Minibinder design against a Flavobacterium DUF6265 protein

The target is a DUF6265 domain-containing protein from Flavobacterium.

Target sequence: MKKSHYWYFLGAAFFGIILIACSDRKQEAKTQNRPVFGWLIGNWERTNEQAGRRTFEEWHKINDSLFRGMGYTLQGTDTVFKELLQLEKGKNDWEYVVRMPSEKKETRFEFTQQTDTSFTCRNNKNEFPKQIRYFKTGNDIKADISDDSTTIAFQFKRIGN

Starting binder: EEITIEELEERIHQLPPDKQFRFFGYLMKIEHLIAEGGSSNEEEVQKELRKLLKKIKKKEKEQ

Folding the sequences together gives this model.
Amino acid sequence: MKKSHYWYFLGAAFFGIILIACSDRKQEAKTQNRPVFGWLIGNWERTNEQAGRRTFEEWHKINDSLFRGMGYTLQGTDTVFKELLQLEKGKNDWEYVVRMPSEKKETRFEFTQQTDTSFTCRNNKNEFPKQIRYFKTGNDIKADISDDSTTIAFQFKRIGN
Amino acid sequence: EEITIEELEERIHQLPPDKQFRFFGYLMKIEHLIAEGGSSNEEEVQKELRKLLKKIKKKEKEQ
């Protein structure tokens, strides 16, 4: 098939990946923010991507209840996949939220476990993935996405300053 | 006969947009299996394609 590029939302999924998984410029000076997801903040490039593609993820803090990210994959000079990501504090726990830029729907994963350097979140009604995990690894991060039979692993290195 | 991922992609595209999104992750799972498995993985890929086809058909009937 000639690249069904009509499915750019899907095509990036080959190796691109989905990490599916934003606002307020007002900042309190003495906030102890580093704690919850400080290890996740930054710009990241996937190191275990297939040749010909580059996958990136960016995360930043908006406020104590909201972190925003974006994942995207390049093939050559073309962006072949992009998604908007959030960590939102709900009434009882955090949620991992993913939305495509075309704004069709959000997919929400509820946290099931969290440590100072990792989290796990799930959505059993989603077809794939049902589970997403992120881990601090030295100065870098790893993630994986999975269901009962399949796990896709992402290894990231911090890039830029 | 054998099911191809391209055939399923086309069927998903024919659904209303709000019903397409649910299958994108599963397509990614199958693409990952294809990329990792070589010939020793063909049986598992076909099994997963058949599962996805059943789910698509269910959504087609809900029209």
């Amino acid at each position: 098939m000639k690249k069904s590029h009509y499915w750019y939302f899907l095509g990036a999924a080959f190796f691109g990946i989905i990490l599916i998984a934003c606002s307020d410029r007002k900042q309190e000076a003495k906030t102890q923010n580093r704690p919850v997801f400080g290890w996740l903040i930054g710009n990241w490039e996937r190191t275990n991507e297939q040749a010909g593609r580059r996958t990136f993820e960016e995360w930043h803090k908006i406020n104590d209840s909201l972190f925003r990210g974006m994942g995207y994959t390049l093939q050559g000079t073309d962006t072949v996949f992009k998604e908007l990501l959030q960590l939102e504090k709900g009434k009882n726990d955090w949620e991992y939220v993913v939305r495509m830029p075309s704004e069709k729907k959000e997919t929400r994963f509820e946290f099931t476990q969290q440590t100072d350097t990792s989290f796990t979140c799930r959505n059993n009604k989603n077809e794939f993935p049902k589970q997403i995990r992120y881990f601090k690894t030295g100065n870098d991060i790893k993630a994986d996405i999975s269901d009962d039979s399949t796990t896709i692993a992402f290894q990231f290195k911090r890039i830029g300053n | 006969e054998e099911i191809t991922i391209e055939e399923l992609e086309e069927r998903i595209h024919q659904l209303p947009p709000d019903k397409q999104f649910r299958f994108f992750g599963y397509l990614m799972k199958i693409e990952h299996l294809i990329a990792e498995g070589g010939s020793s993985n063909e049986e598992e890929v076909q099994k997963e394609l058949r599962k996805l086809l059943k789910k698509i058909k269910k959504k087609e009937k809900e029209q």

Every structure and every effect on binding described here is a computational prediction, not a measurement.

The first step, Met28Leu with Ala35Lys in the binder's second helix, comes out behind the starting design in the prediction. Met28 rests against target Ile152, whereas leucine only grazes Ile145 and Ile152, and the binder shifts. Position 35 skims target Gln50 either way, so lost hydrophobic packing is a plausible cause.

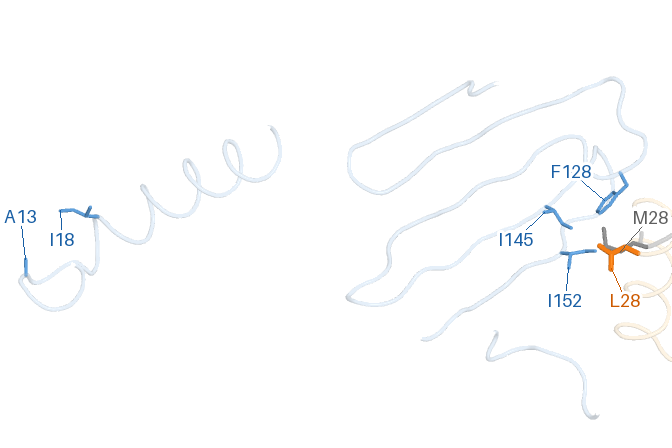
Met28Leu near target Phe128, Ile145 and Ile152, with the old side chain gray, the new one orange and target residues blue. These views use one predicted model apiece and draw its polar contacts as dashes; the text goes by what most predictions agree on, which may be fewer bonds.

Asp18Gln with Gln20Met, also in helix 2 of the starting design, is predicted to impair binding. The original residues brush target Lys105 and Trp7 respectively, and neither replacement holds a contact. Such faint interactions explain little.

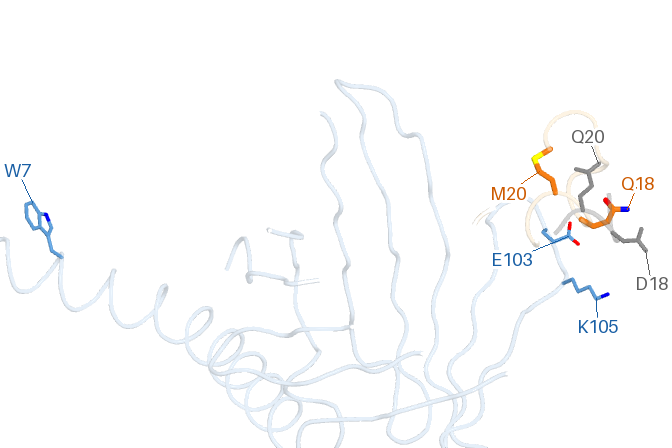
Asp18Gln and Gln20Met with target Trp7, Glu103 and Lys105.

Tyr26Phe in helix 2 with Ile56Val in helix 3 is predicted to improve binding, and this variant becomes the current lead. Tyr26 hardly meets target Glu127 and Phe128, while Phe26 lies against both, perhaps because the ring settles closer without its hydroxyl. The binder shifts: its Phe21 moves from target Met100 to Val80 and Phe81, and its Asp18 settles against target Ser102, although its Lys29 loses a hydrogen bond to target Ser149. Position 56 has no lasting contact but could contribute indirectly.

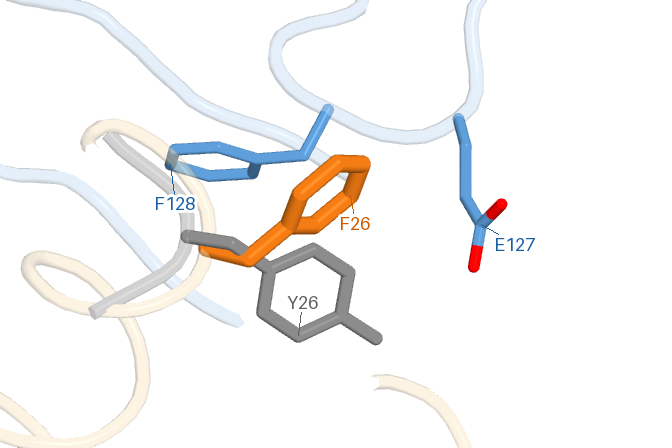
Tyr26Phe beside target Glu127 and Phe128, with the old binder overlaid on the new pose.

Asp18Ala with His32Thr, both in helix 2, comes out behind the current lead in the prediction. Ala18 gives up close contact and a backbone hydrogen bond with target Ser102. His32 lies against target Thr150 and Ile152 and hydrogen-bonds to the Thr151 backbone, whereas the shorter threonine keeps only Thr150. Either loss could matter.

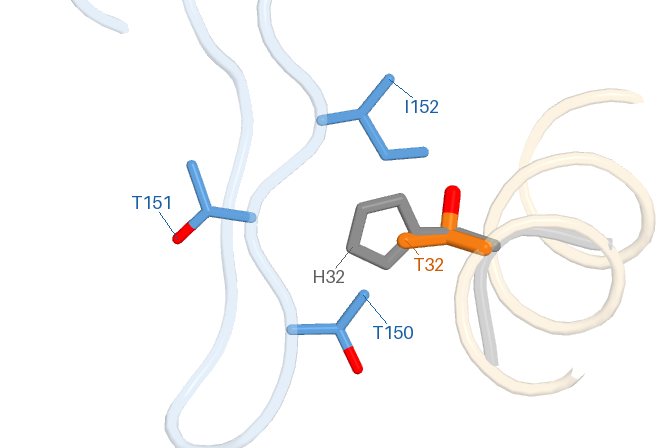
His32Thr with target Thr150, Thr151 and Ile152.

Arg22Lys in helix 2 with Lys55Asp in helix 3 is predicted to be very harmful. In the current lead, Arg22 forms a salt bridge with target Glu103, and Lys55 with target Glu127. The variant cannot be placed reliably, so its contacts are unknown, but aspartate near Glu127 would be expected to turn attraction into repulsion.

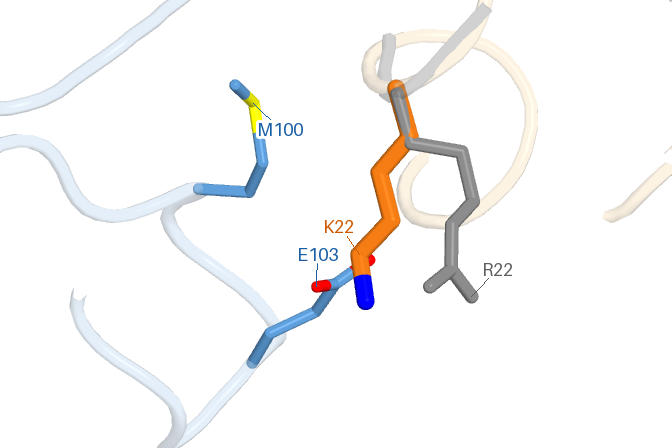
Arg22Lys near target Met100 and Glu103, with the variant overlaid on the earlier pose.

The helix 2 pair Phe26Thr and Glu31Arg is predicted to be harmful. The small threonine scarcely reaches target Glu127 and Phe128. Glu31 has a hydrogen bond to target Gln50 and a salt bridge to target Arg53; arginine keeps neither, possibly because Arg53 repels it. The binder adopts a different pose.

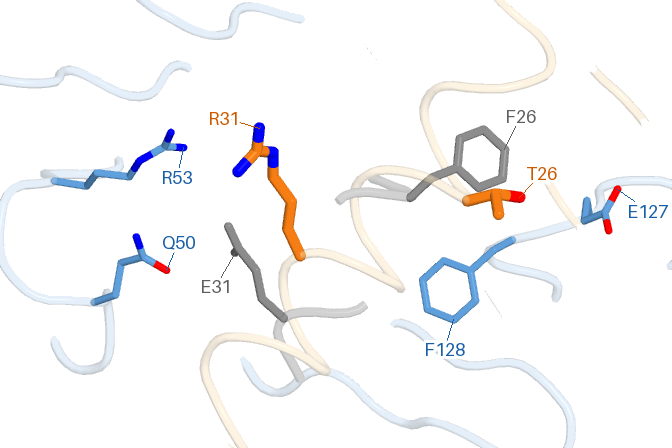
Glu31Arg and Phe26Thr with target Gln50, Arg53, Glu127 and Phe128.

Combining Asp18Ala with Phe21Met puts the design far behind in the prediction. Ala18 again loosens its hold on target Ser102. Phe21 spans the target strand from Thr79 to Lys82, while methionine covers only Val80 and Phe81, and binder Glu31 loses its hydrogen bond to target Gln50. The earlier step containing Asp18Ala costs less, which suggests that the broad ring at 21 matters.

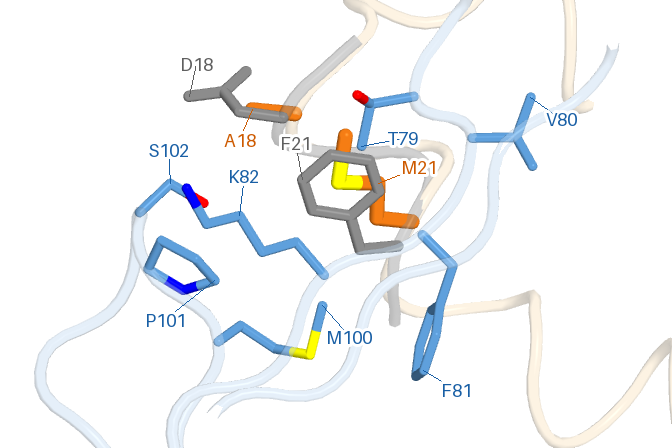
Phe21Met and Asp18Ala with target Thr79 to Lys82 and Met100 to Ser102.

Arg22Lys with Phe24Met, both in helix 2, is predicted to impair binding severely. The salt bridge to target Glu103 gives way to a lysine sitting near the like charge of target Lys105. Phe24 nestles among target Arg53, Thr73, Val80 and Phe81, where the flexible methionine finds no stable contact. The binder shifts, and its Phe21 slides back to target Met100.

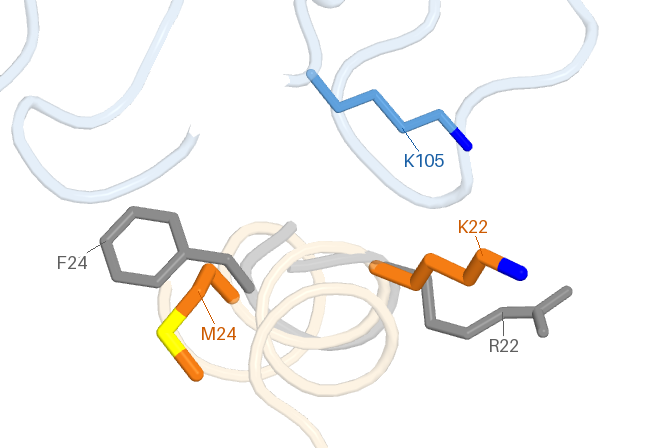
Phe24Met and Arg22Lys with target Lys105, the old binder overlaid on the new pose.

With Phe26Gln and Lys29Leu in helix 2, the design comes out far behind in the prediction. No trustworthy pose emerges, so only the old contacts offer clues. Lys29 lies along target Phe128 and Thr150 and pairs its charge with Asp147. Leucine cannot form that salt bridge, and glutamine at 26 removes the ring that meets Phe128.

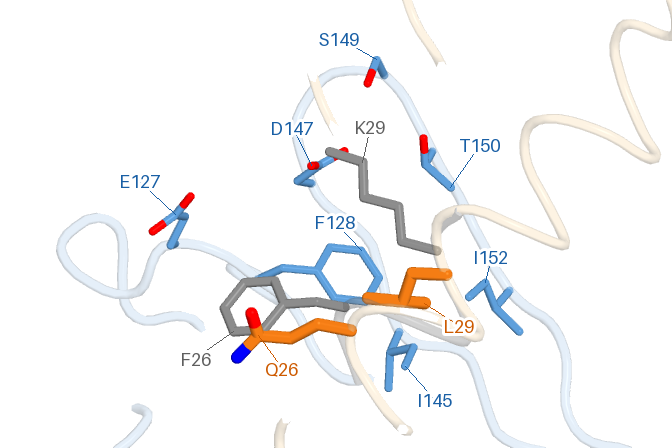
Lys29Leu and Phe26Gln overlaid on the earlier pose, near target Glu127, Phe128, Asp147 and Thr150.

Asp18Asn with Phe21Leu is predicted to be very harmful. Asn18 stays against target Ser102 but lacks the backbone hydrogen bond, and Leu21 leaves the target's Thr79 to Lys82 strand for Met100. Binder Phe24 also parts from target Arg53, and Phe26 from target Phe128. Hydrophobicity alone may not be enough at position 21.

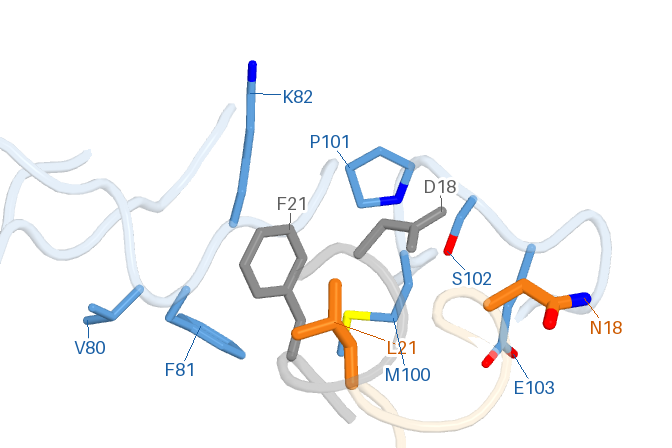
Phe21Leu and Asp18Asn with target Val80 to Lys82 and Met100 to Glu103.

Lys29Glu, paired with Lys51Gln in helix 3, is predicted to impair binding greatly. These lysines form salt bridges with target Asp147 and Glu127 respectively. The variant's placement is too uncertain to read, but reversing one charge and removing the other probably suits these acidic partners poorly.

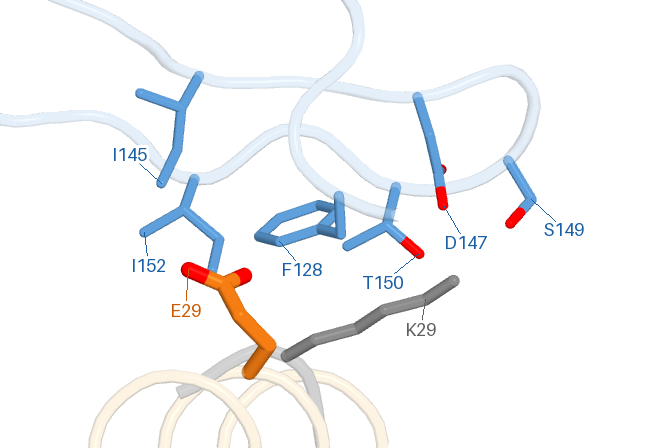
Lys29Glu overlaid on the earlier pose, near target Phe128, Asp147 and Thr150.

The step combining Phe24Ile and Phe26His falls far behind in the prediction. Ile24 only skims target Phe81 and Met100, and the smaller, more polar His26 only skims target Phe128. The binder shifts, taking its Phe21 off target Val80 and Phe81. Weaker packing at both aromatic patches is the likely cost.

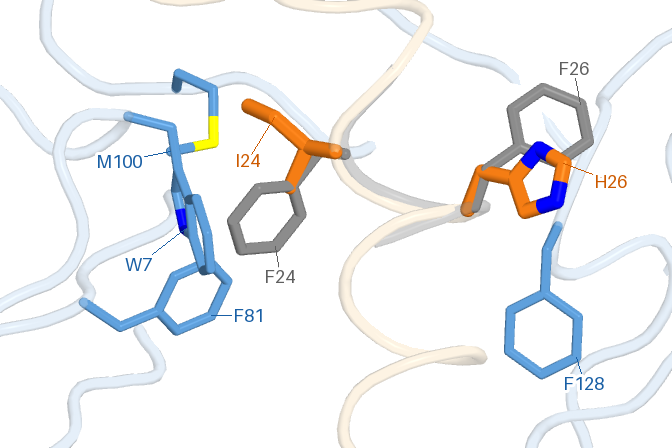
Phe24Ile and Phe26His with target Phe81, Met100 and Phe128, the old binder overlaid on the new pose.

Phe21Ala, together with Lys59Glu in helix 3, is predicted to be highly harmful. Ala21 meets target Met100 in place of the strand, and as the binder shifts, its Phe24 loses target Arg53 and Thr73. Position 59 has no persistent contact in either form, so the missing ring is the likelier cause, though a charge effect is possible.

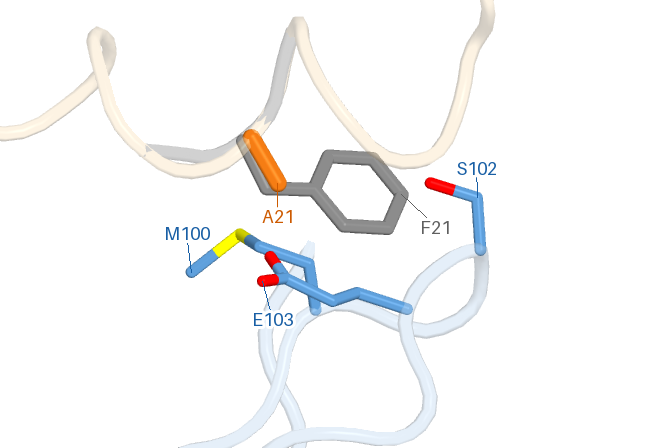
Phe21Ala with target Met100, Ser102 and Glu103, the old binder overlaid on the new pose.

Leu8Val with Glu9Gln, in helix 1, comes out ahead in the prediction, and both replacements join the current lead. One shortens a hydrophobic side chain and the other removes a negative charge. Neither position engages the target steadily before or after, so the contacts do not explain the gain.

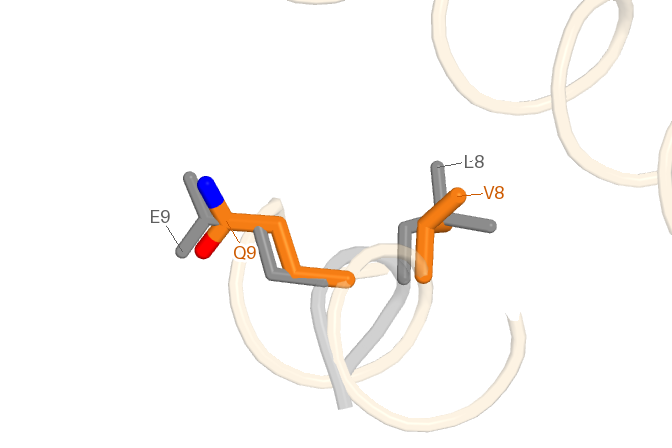
Glu9Gln and Leu8Val, with no target residue near enough to draw.

Lys19Thr with Arg22Asn, in helix 2, is predicted to impair binding sharply relative to the current lead. Position 19 loses a light touch on target Ser102, and Asn22 trades the salt bridge with target Glu103 for a hydrogen bond to Lys105. In the shifted pose, binder Asp18 leaves Ser102 and approaches the like charge of Glu103. Arginine may therefore help hold this end of the helix in place.

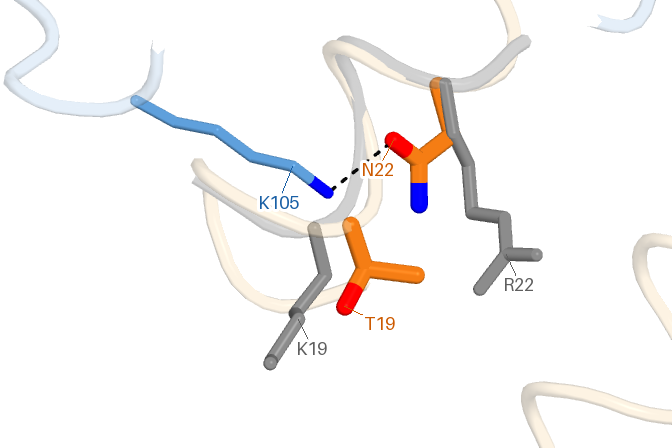
Arg22Asn and Lys19Thr with target Lys105, the old binder overlaid on the new pose.

Lys19Arg with Phe26Trp comes out far behind in the prediction. Arg19 loses the faint contact with target Ser102, and Trp26 keeps target Glu127 but not Phe128. The larger ring may fit this spot poorly, although its effect cannot be separated from that of Arg19.

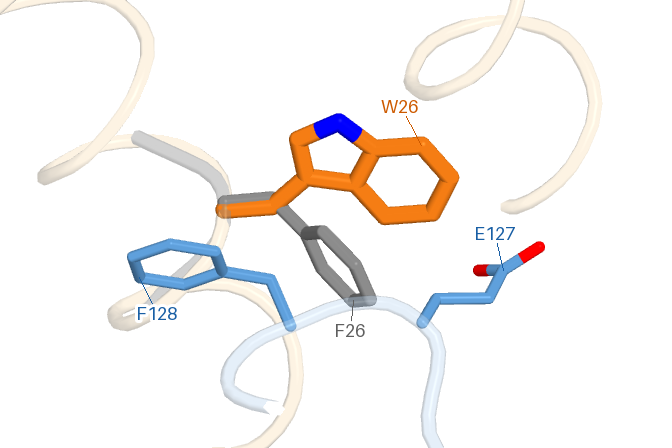
Phe26Trp beside target Glu127 and Phe128.

The best design overall carries Leu8Val, Glu9Gln, Tyr26Phe and Ile56Val. It comes out far ahead of the start in the prediction, with a confidently modelled interface.

Final binder: EEITIEEVQERIHQLPPDKQFRFFGFLMKIEHLIAEGGSSNEEEVQKELRKLLKKVKKKEKEQ

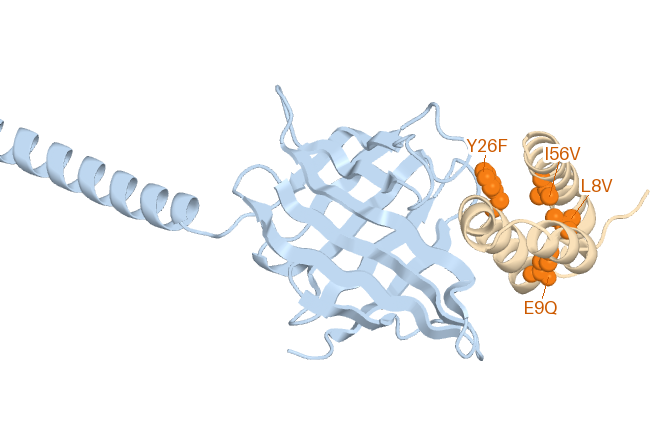
The final complex, with the target pale blue, the binder pale orange and side chains that differ from the start as orange spheres.

The predictions favor an interface carried by the binder's second helix, with phenylalanine at 21, 24 and 26. Phe21 covers target Thr79 to Lys82 and Pro101, Phe24 meets target Arg53, Thr73, Val80 and Phe81, and Phe26 lies against target Glu127 and Phe128. Further along, the long, hydrophobic Met28 reaches target Phe154, and His32 supplies packing and a hydrogen bond along target Thr150 to Ile152.

Around these, the predictions favor matched polar partners: binder Asp18 with target Ser102, Arg22 with target Glu103, Lys29 with target Asp147, Glu31 with target Gln50 and Arg53, and Lys51 and Lys55 with target Glu127. They disfavor smaller or nonaromatic side chains at 21 and 24, more polar or bulkier ones at 26, lysine or asparagine at 22, and removing or reversing the paired charges. Because every step changes two residues, each single-position preference remains an inference.